# Fitting a minibinder to a Bacteroidota nucleotidyltransferase domain-containing protein

The binder covers a largely helical surface of the target, a nucleotidyltransferase domain-containing protein from Bacteroidota. Proline, isoleucine and aromatic side chains lie among charged ones, beside a strand bearing two acidic residues.

Target sequence: MDLISQNISQIRALCDQYHVRYLFAFGSAVRNDLKAGSDVDFLVDFESSDPIIYSDNYFALKFNLQQLFDRPIDLLEMKALSNQFIKQRIDQTKVLVYGRGN

The 85-residue minibinder meets this surface with two helices.

Starting binder: QNDRVIIRIRRDPNRPGYYTVTAYFIDDDDDDDDDDDDGVLTVVGSLTEALTLADLVRLAFRQGNLSYARKVFRRFARLIAAAEQ

The two are predicted to dock like this:
């Protein structure tokens, strides 16, 4: 049972609390090769387009995920994903953790 | 009005894995005497923090003005600093 599945209820509660639209996991967390101290990689999109609210929710989510996983969290904002090569690699491996498809 | 925001992100030579984000807030014709309103702001953060900051500052400029964009930069930079403690 991987780290995401073990914590899925808590992750979803945090996403609801901080108004996440979508959360995906990618990288070593989904490849089941996560070592002690390795970062856990997430791709996030928030509901709000207000930059101040977005900033607050970004760091609140990041902090709480770090507490939950007891390790560094790499939290990548979906709108910042403009490099097509990186986007393709993330799209090939990402796993939906939170979000409705609408 | 020809106000502009220019954002540069460069790898920080002193901290591997970290990036220096420099934002230039360019006022077309009245940017010559405000000591409290610095035209250049900088912060060091992770790559994802740097990319997110750049996106939010550009959004703030589109929604508002240079002053609002600077406010967003300063708030995000303070949040980066707080998260490192």
């Amino acid at each position: 049972m991987d780290l995401i599945s073990q914590n899925i209820s808590q992750i979803r509660a945090l996403c609801d609390q901080y108004h996440v639209r979508y959360l995906f996991a990618f990288g070593s967390a989904v490849r089941n090769d996560l070592k002690a101290g390795s970062d856990v990689d997430f791709l996030v999109d928030f509901e709000s387009s207000d930059p101040i609210i977005y900033s607050d929710n970004y760091f609140a989510l990041k902090f709480n995920l770090q507490q939950l996983f007891d390790r560094p969290i790499d939290l990548l904002e979906m709108k910042a994903l403009s490099n097509q090569f990186i986007k393709q690699r993330i799209d090939q491996t990402k796993v939906l953790v939170y979000g409705r498809g609408n | 009005q020809n106000d502009r925001v220019i954002i540069r992100i460069r790898r920080d030579p002193n901290r591997p894995g970290y990036y220096t984000v420099t934002a230039y807030f360019i006022d077309d014709d009245d940017d010559d005497d405000d000591d409290d309103d610095d035209g250049v702001l900088t912060v060091v953060g992770s790559l994802t923090e740097a990319l997110t900051l750049a996106d939010l500052v550009r959004l703030a400029f589109r929604q508002g003005n240079l002053s609002y964009a600077r406010k967003v930069f300063r708030r995000f930079a303070r949040l980066i600093a707080a998260a490192e403690q």

Every structure here, and every gain, loss or tie in binding, is a computational estimate rather than a measurement. Each step mutates the current lead, the best binder so far.

## Step 1: F76→N + I80→T

Is this pair deleterious to binding?

Prediction: Yes, severely. On the binder's second helix, F76 lies against target S55, Y58 and F59, and I80 also meets that F59. The variant cannot be placed reliably, perhaps because smaller, polar side chains cover aromatic rings poorly.

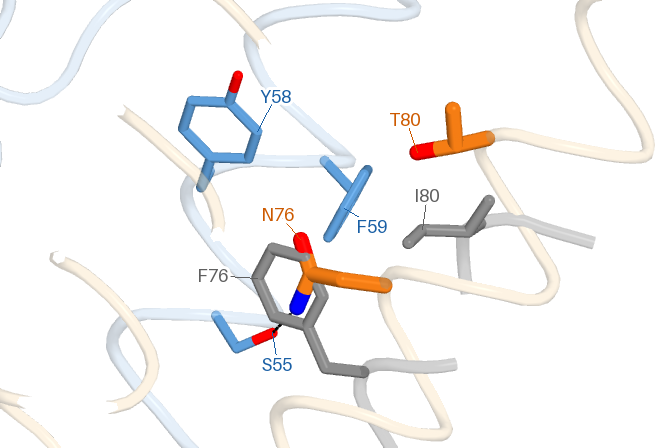
F76→N + I80→T near target S55, Y58 and F59, with old side chains gray, new ones orange and target residues blue. Throughout, dashed lines are the polar contacts of just the one model drawn; some don't hold up in repeat predictions, and the text doesn't count them.

## Step 2: E49→L

Is the binder improved by E49→L?

Prediction: It appears not; modelled binding worsens. Binder E49, on the first helix, touches target F59 and forms a salt bridge with target K62. Leucine cannot pair with that charge, which may explain why no dependable complex emerges.

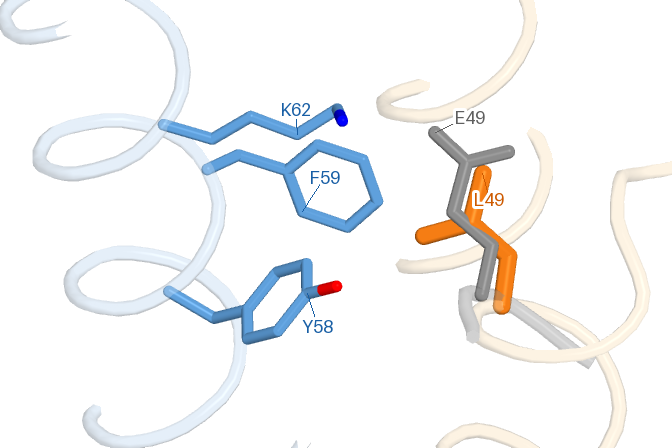
E49→L beside target Y58, F59 and K62.

## Step 3: I80→L

What consequence does I80→L have for binding?

Prediction: Essentially none. Leucine still meets target F59, suggesting that either aliphatic shape serves, although binder T48 stops resting against target L75. The starting design remains the current lead.

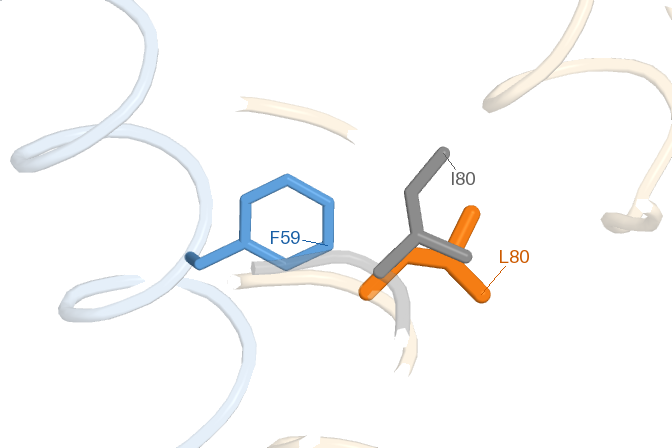
I80→L beside target F59.

## Step 4: Q63→N + R75→V

Do these mutations harm binding?

Prediction: Yes, greatly. Binder Q63 hydrogen-bonds to the backbone of target S49, while binder R75 touches target I52 and pairs with target D56. The variant's placement is uncertain; shorter reach, lost charge or both could be responsible.

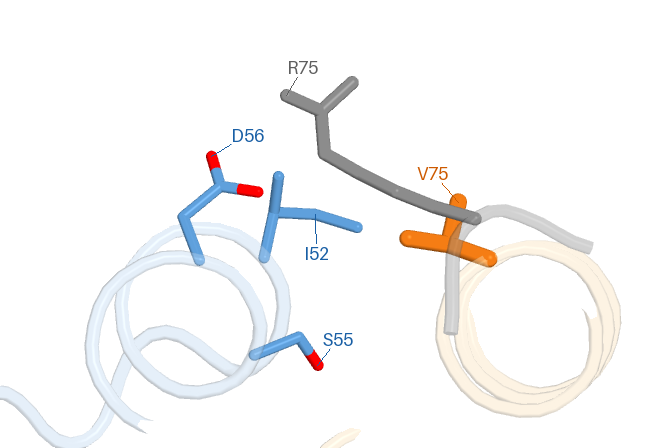
R75→V near target I52, S55 and D56.

## Step 5: A60→V

Does A60→V improve the binder?

Prediction: Apparently not; computed binding worsens sharply. Binder A60, on the first helix, sits against target P51. Valine yields no convincing bound arrangement, so there may be no room for its extra methyl groups.

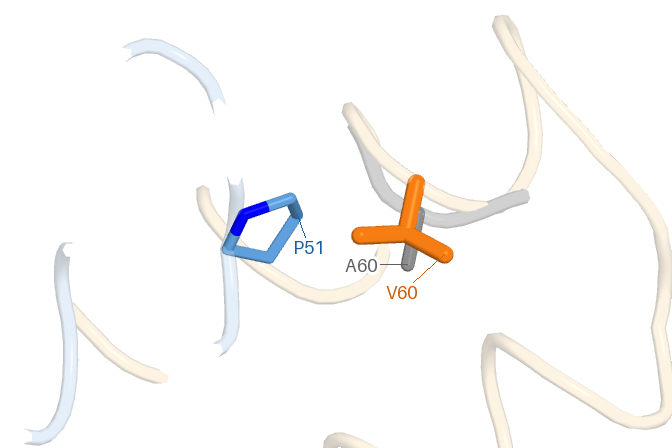
A60→V, overlaid on the earlier design's pose, beside target P51.

## Step 6: L56→Y + L79→F

What does this pair do to binding?

Prediction: Binding is expected to become much weaker. Binder L56 contacts target P51 and Y54, and binder L79 contacts target S55 and F59. The variant finds no reliable fit, possibly because one or both new rings crowd the interface.

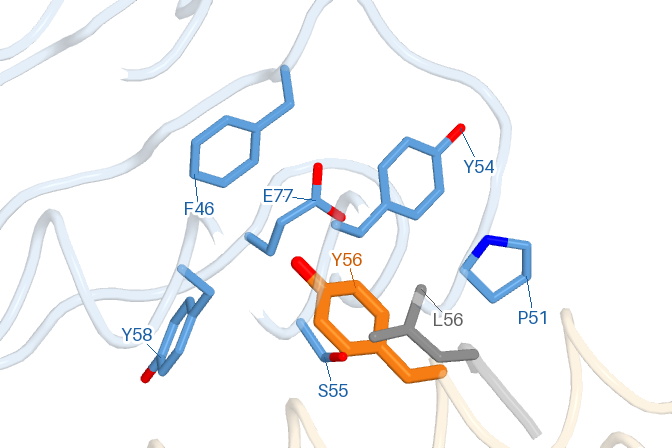
L56→Y among target P51, Y54, S55 and Y58.

## Step 7: T48→S

Is T48→S deleterious to binding?

Prediction: No; it is highly advantageous, and the variant becomes the current lead. On the first helix, serine keeps threonine's hydrogen bond to target D74 and contact with target L76, but gives up both packing and a backbone hydrogen bond with target L75. These contacts do not explain the gain. Removing the branching methyl might let the helix settle more comfortably.

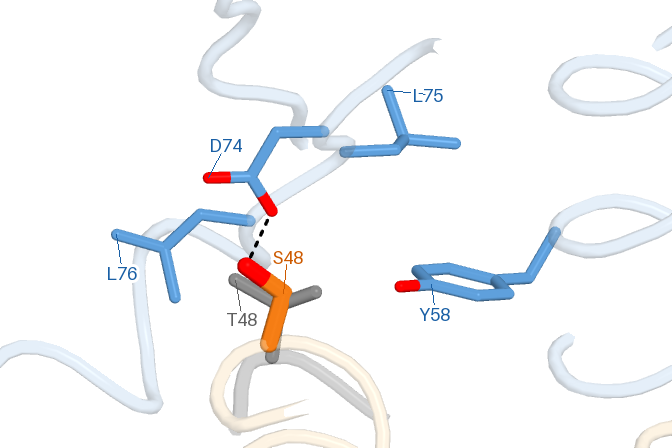
T48→S near target Y58, D74, L75 and L76.

## Step 8: T52→V + A83→M

Is the binder improved by this pair?

Prediction: It appears so, and both mutations are carried forward. Binder V52 keeps threonine's contacts with target Y58 and E77, with a methyl replacing the hydroxyl. Where alanine reached only target F59, binder M83 also reaches target K62, F63 and Q66. Either could add useful nonpolar burial, even though binder Q63 loses its hydrogen bond and binder F76 leaves target Y58.

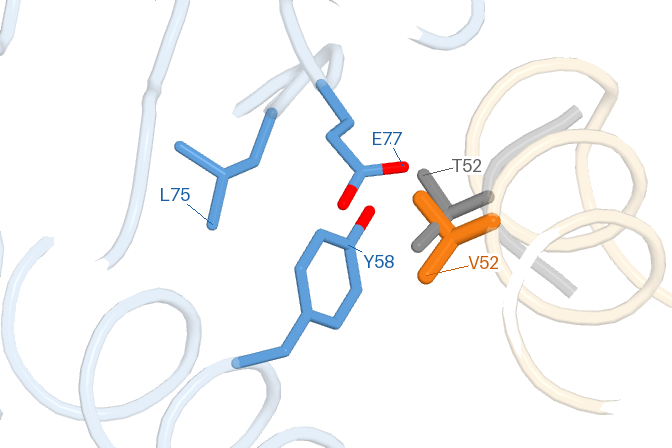
T52→V beside target Y58, L75 and E77.

## Step 9: D55→R + K71→Y

What consequence do these mutations have?

Prediction: Modelled binding becomes stronger, and both join the current lead. Binder D55 held a negative charge near target E77; arginine forms a salt bridge there and still touches target K79. Binder Y71 rests on target I52, which lysine only grazed. Charge matching is a plausible cause, but is not isolated. Elsewhere, binder Q63 regains its hydrogen bond, binder Y68 loses target D50 and P51, and binder V72 loses target I52.

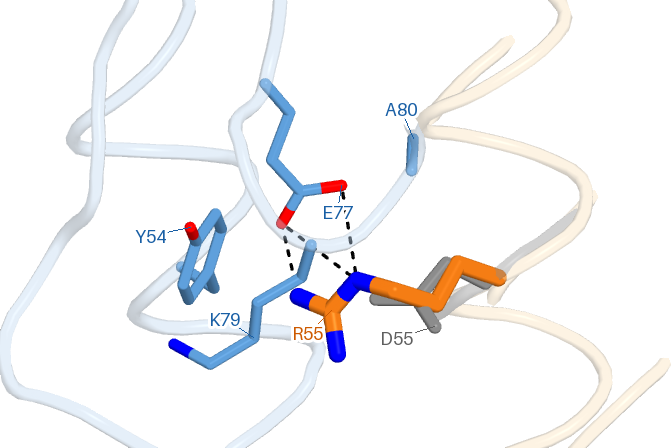
D55→R among target Y54, E77, K79 and A80.

## Step 10: S48→I + M83→Y

Is this combination deleterious to binding?

Prediction: Yes. Binder I48 touches target D74 and L76 but lacks serine's hydrogen bond. Binder Y83 keeps target F59 and F63 while losing target K62 and Q66. The missing hydroxyl at 48 or the rigid ring at 83 could each be costly.

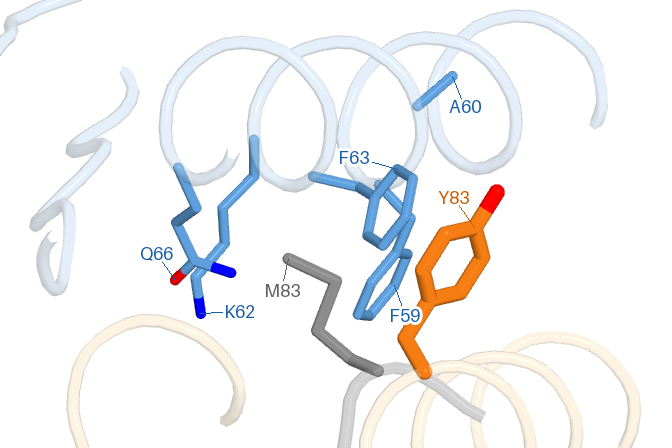
M83→Y near target F59, K62, F63 and Q66.

## Step 11: S46→T + L51→E

Does this pair improve the binder?

Prediction: It appears not; little changes. Binder loop position 46 only brushes target K62 with either side chain. Binder L51 skims target L76 and A80; in the variant, binder E51 and R55 both settle against A80 without evident benefit. Neither mutation is kept.

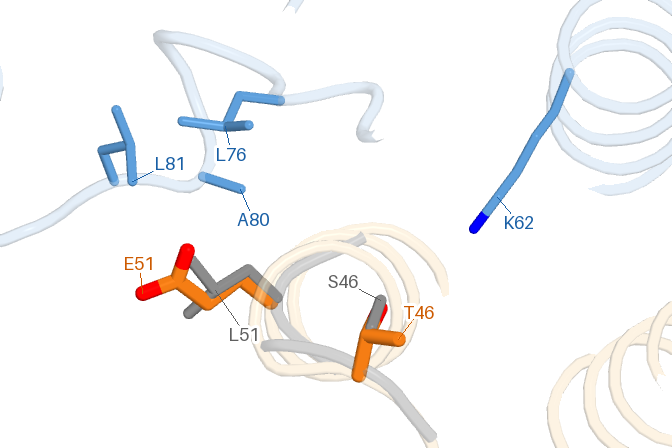
S46→T + L51→E near target K62, L76, A80 and L81.

## Step 12: L51→E + Y71→R

How do these mutations affect binding?

Prediction: Computed binding is about the same, so the current lead stands. Binder E51 hardly reaches target A80, and binder R71 largely gives up tyrosine's contact with target I52. Binder R55 and Y68 gain hydrogen bonds to target Y54 and D50, respectively, while binder Q63 loses its own. These shifts may offset one another.

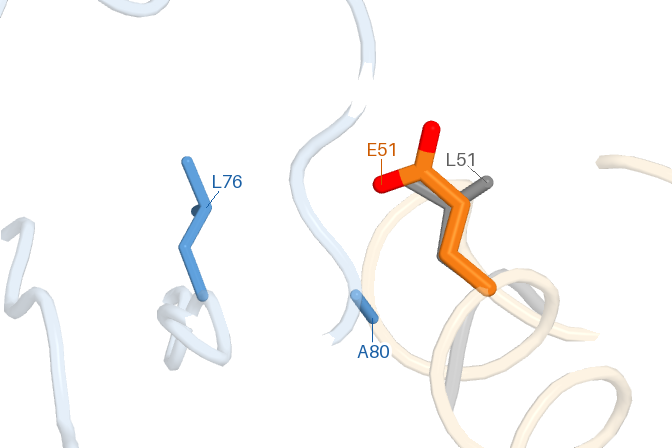
L51→E beside target L76 and A80.

## Step 13: E49→V + V52→A

Is this pair harmful to binding?

Prediction: Yes, it is deleterious. Binder V49 meets target Y58 but abandons target F59 and the salt bridge to target K62. Binder A52 keeps target Y58 but loses target E77, and binder L56 parts from target P51. The lost charge echoes step 2, though alanine's smaller surface may also matter.

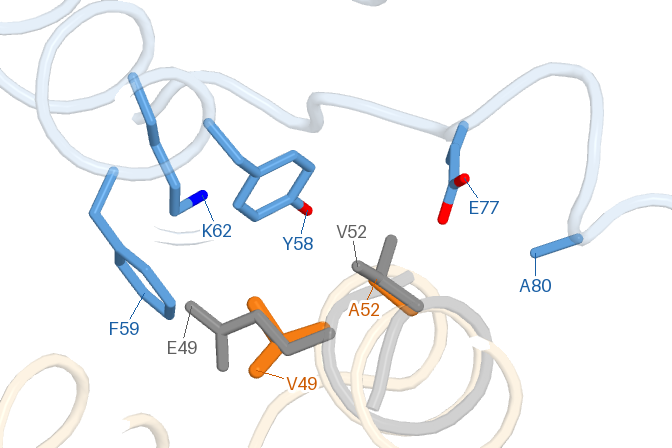
E49→V + V52→A near target Y58, F59, K62 and E77.

## Step 14: E49→D + L56→F

Is the binder improved by these mutations?

Prediction: It appears not; modelled binding is far worse. Binder D49 preserves glutamate's contacts, including the salt bridge, and adds a hydrogen bond to target Y58. Binder F56 retains target P51 and Y54 but loses target S55, while binder R55 shifts its packing from target E77 to A80. Such modest changes hardly explain the drop. A ring at 56 may fit badly, but here, as in step 6, it is not tested alone.

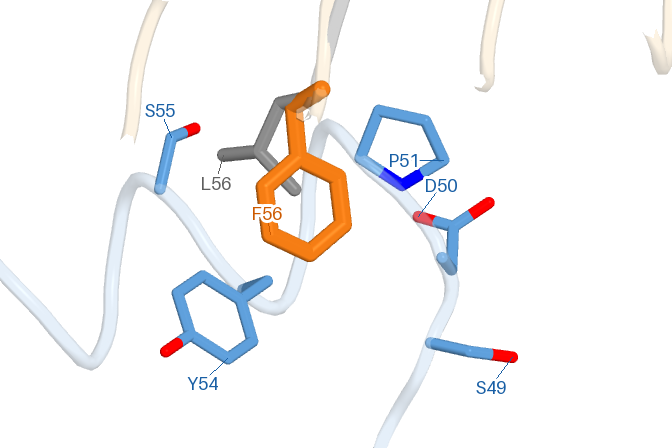
L56→F among target P51, Y54 and S55.

## Step 15: L51→E

What consequence does L51→E have alone?

Prediction: None of note, and it is not retained. Glutamate trades leucine's glancing contacts for equally faint ones with target A80, L81 and S82, and binder R55 picks up target A80. Binder position 51 seems peripheral, consistent with steps 11 and 12.

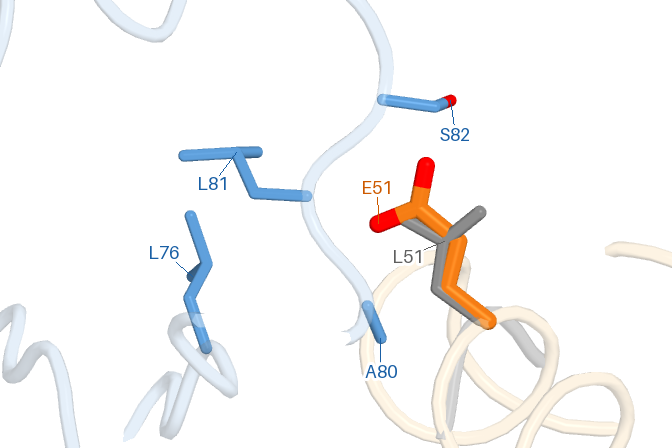
L51→E near target L76, A80, L81 and S82.

## Step 16: E49→K + R75→K

Are these lysines deleterious to binding?

Prediction: Yes, strongly. Binder K49 touches target Y58 and F59 but cannot form the salt bridge with target K62. Binder K75 preserves arginine's contact with target I52 and salt bridge with target D56. Charge reversal at 49 is therefore the likelier cause, though the pair leaves this unproven.

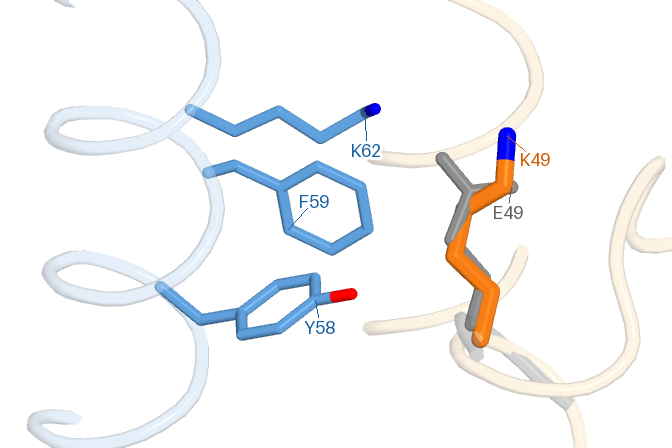
E49→K beside target Y58, F59 and K62.

## T48→S + T52→V + D55→R + K71→Y + A83→M

The best design overall comes from step 9. It is predicted to bind far better than the start, with a confidently modelled interface.

Final binder: QNDRVIIRIRRDPNRPGYYTVTAYFIDDDDDDDDDDDDGVLTVVGSLSEALVLARLVRLAFRQGNLSYARYVFRRFARLIAAMEQ

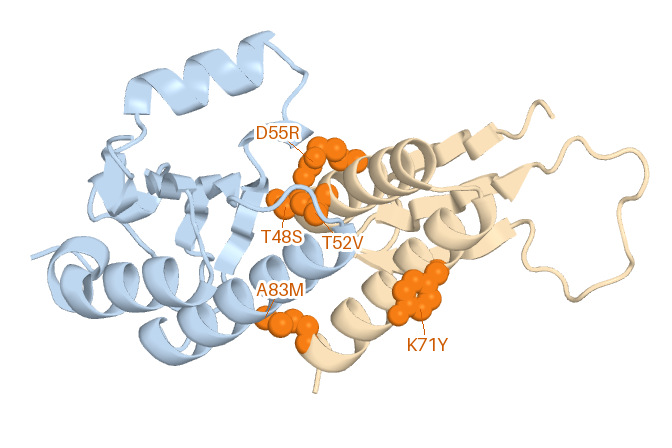
The whole final complex, with the target pale blue, the binder pale orange and the mutated side chains as orange spheres.

## What this target wants from a binder

The predictions favor a nonpolar core: binder F76, L79 and I80 around target F59, and binder L56 and A60 against target P51. Around it, they favor a small hydroxyl at binder position 48 for target D74 and glutamate at 49 for target K62.

Support for other choices comes only from paired mutations: valine at binder position 52, flexible methionine at 83, and positive charges at 55 and 75 facing target E77 and D56. Binder positions 46, 51 and 71 appear more permissive, and 80 accepts leucine.

In the binder, the predictions argue against enlarging A60, branching at 48, and removing or reversing the charge at 49. Less directly, they disfavor aromatic rings at 56 and small polar side chains at 76 and 80.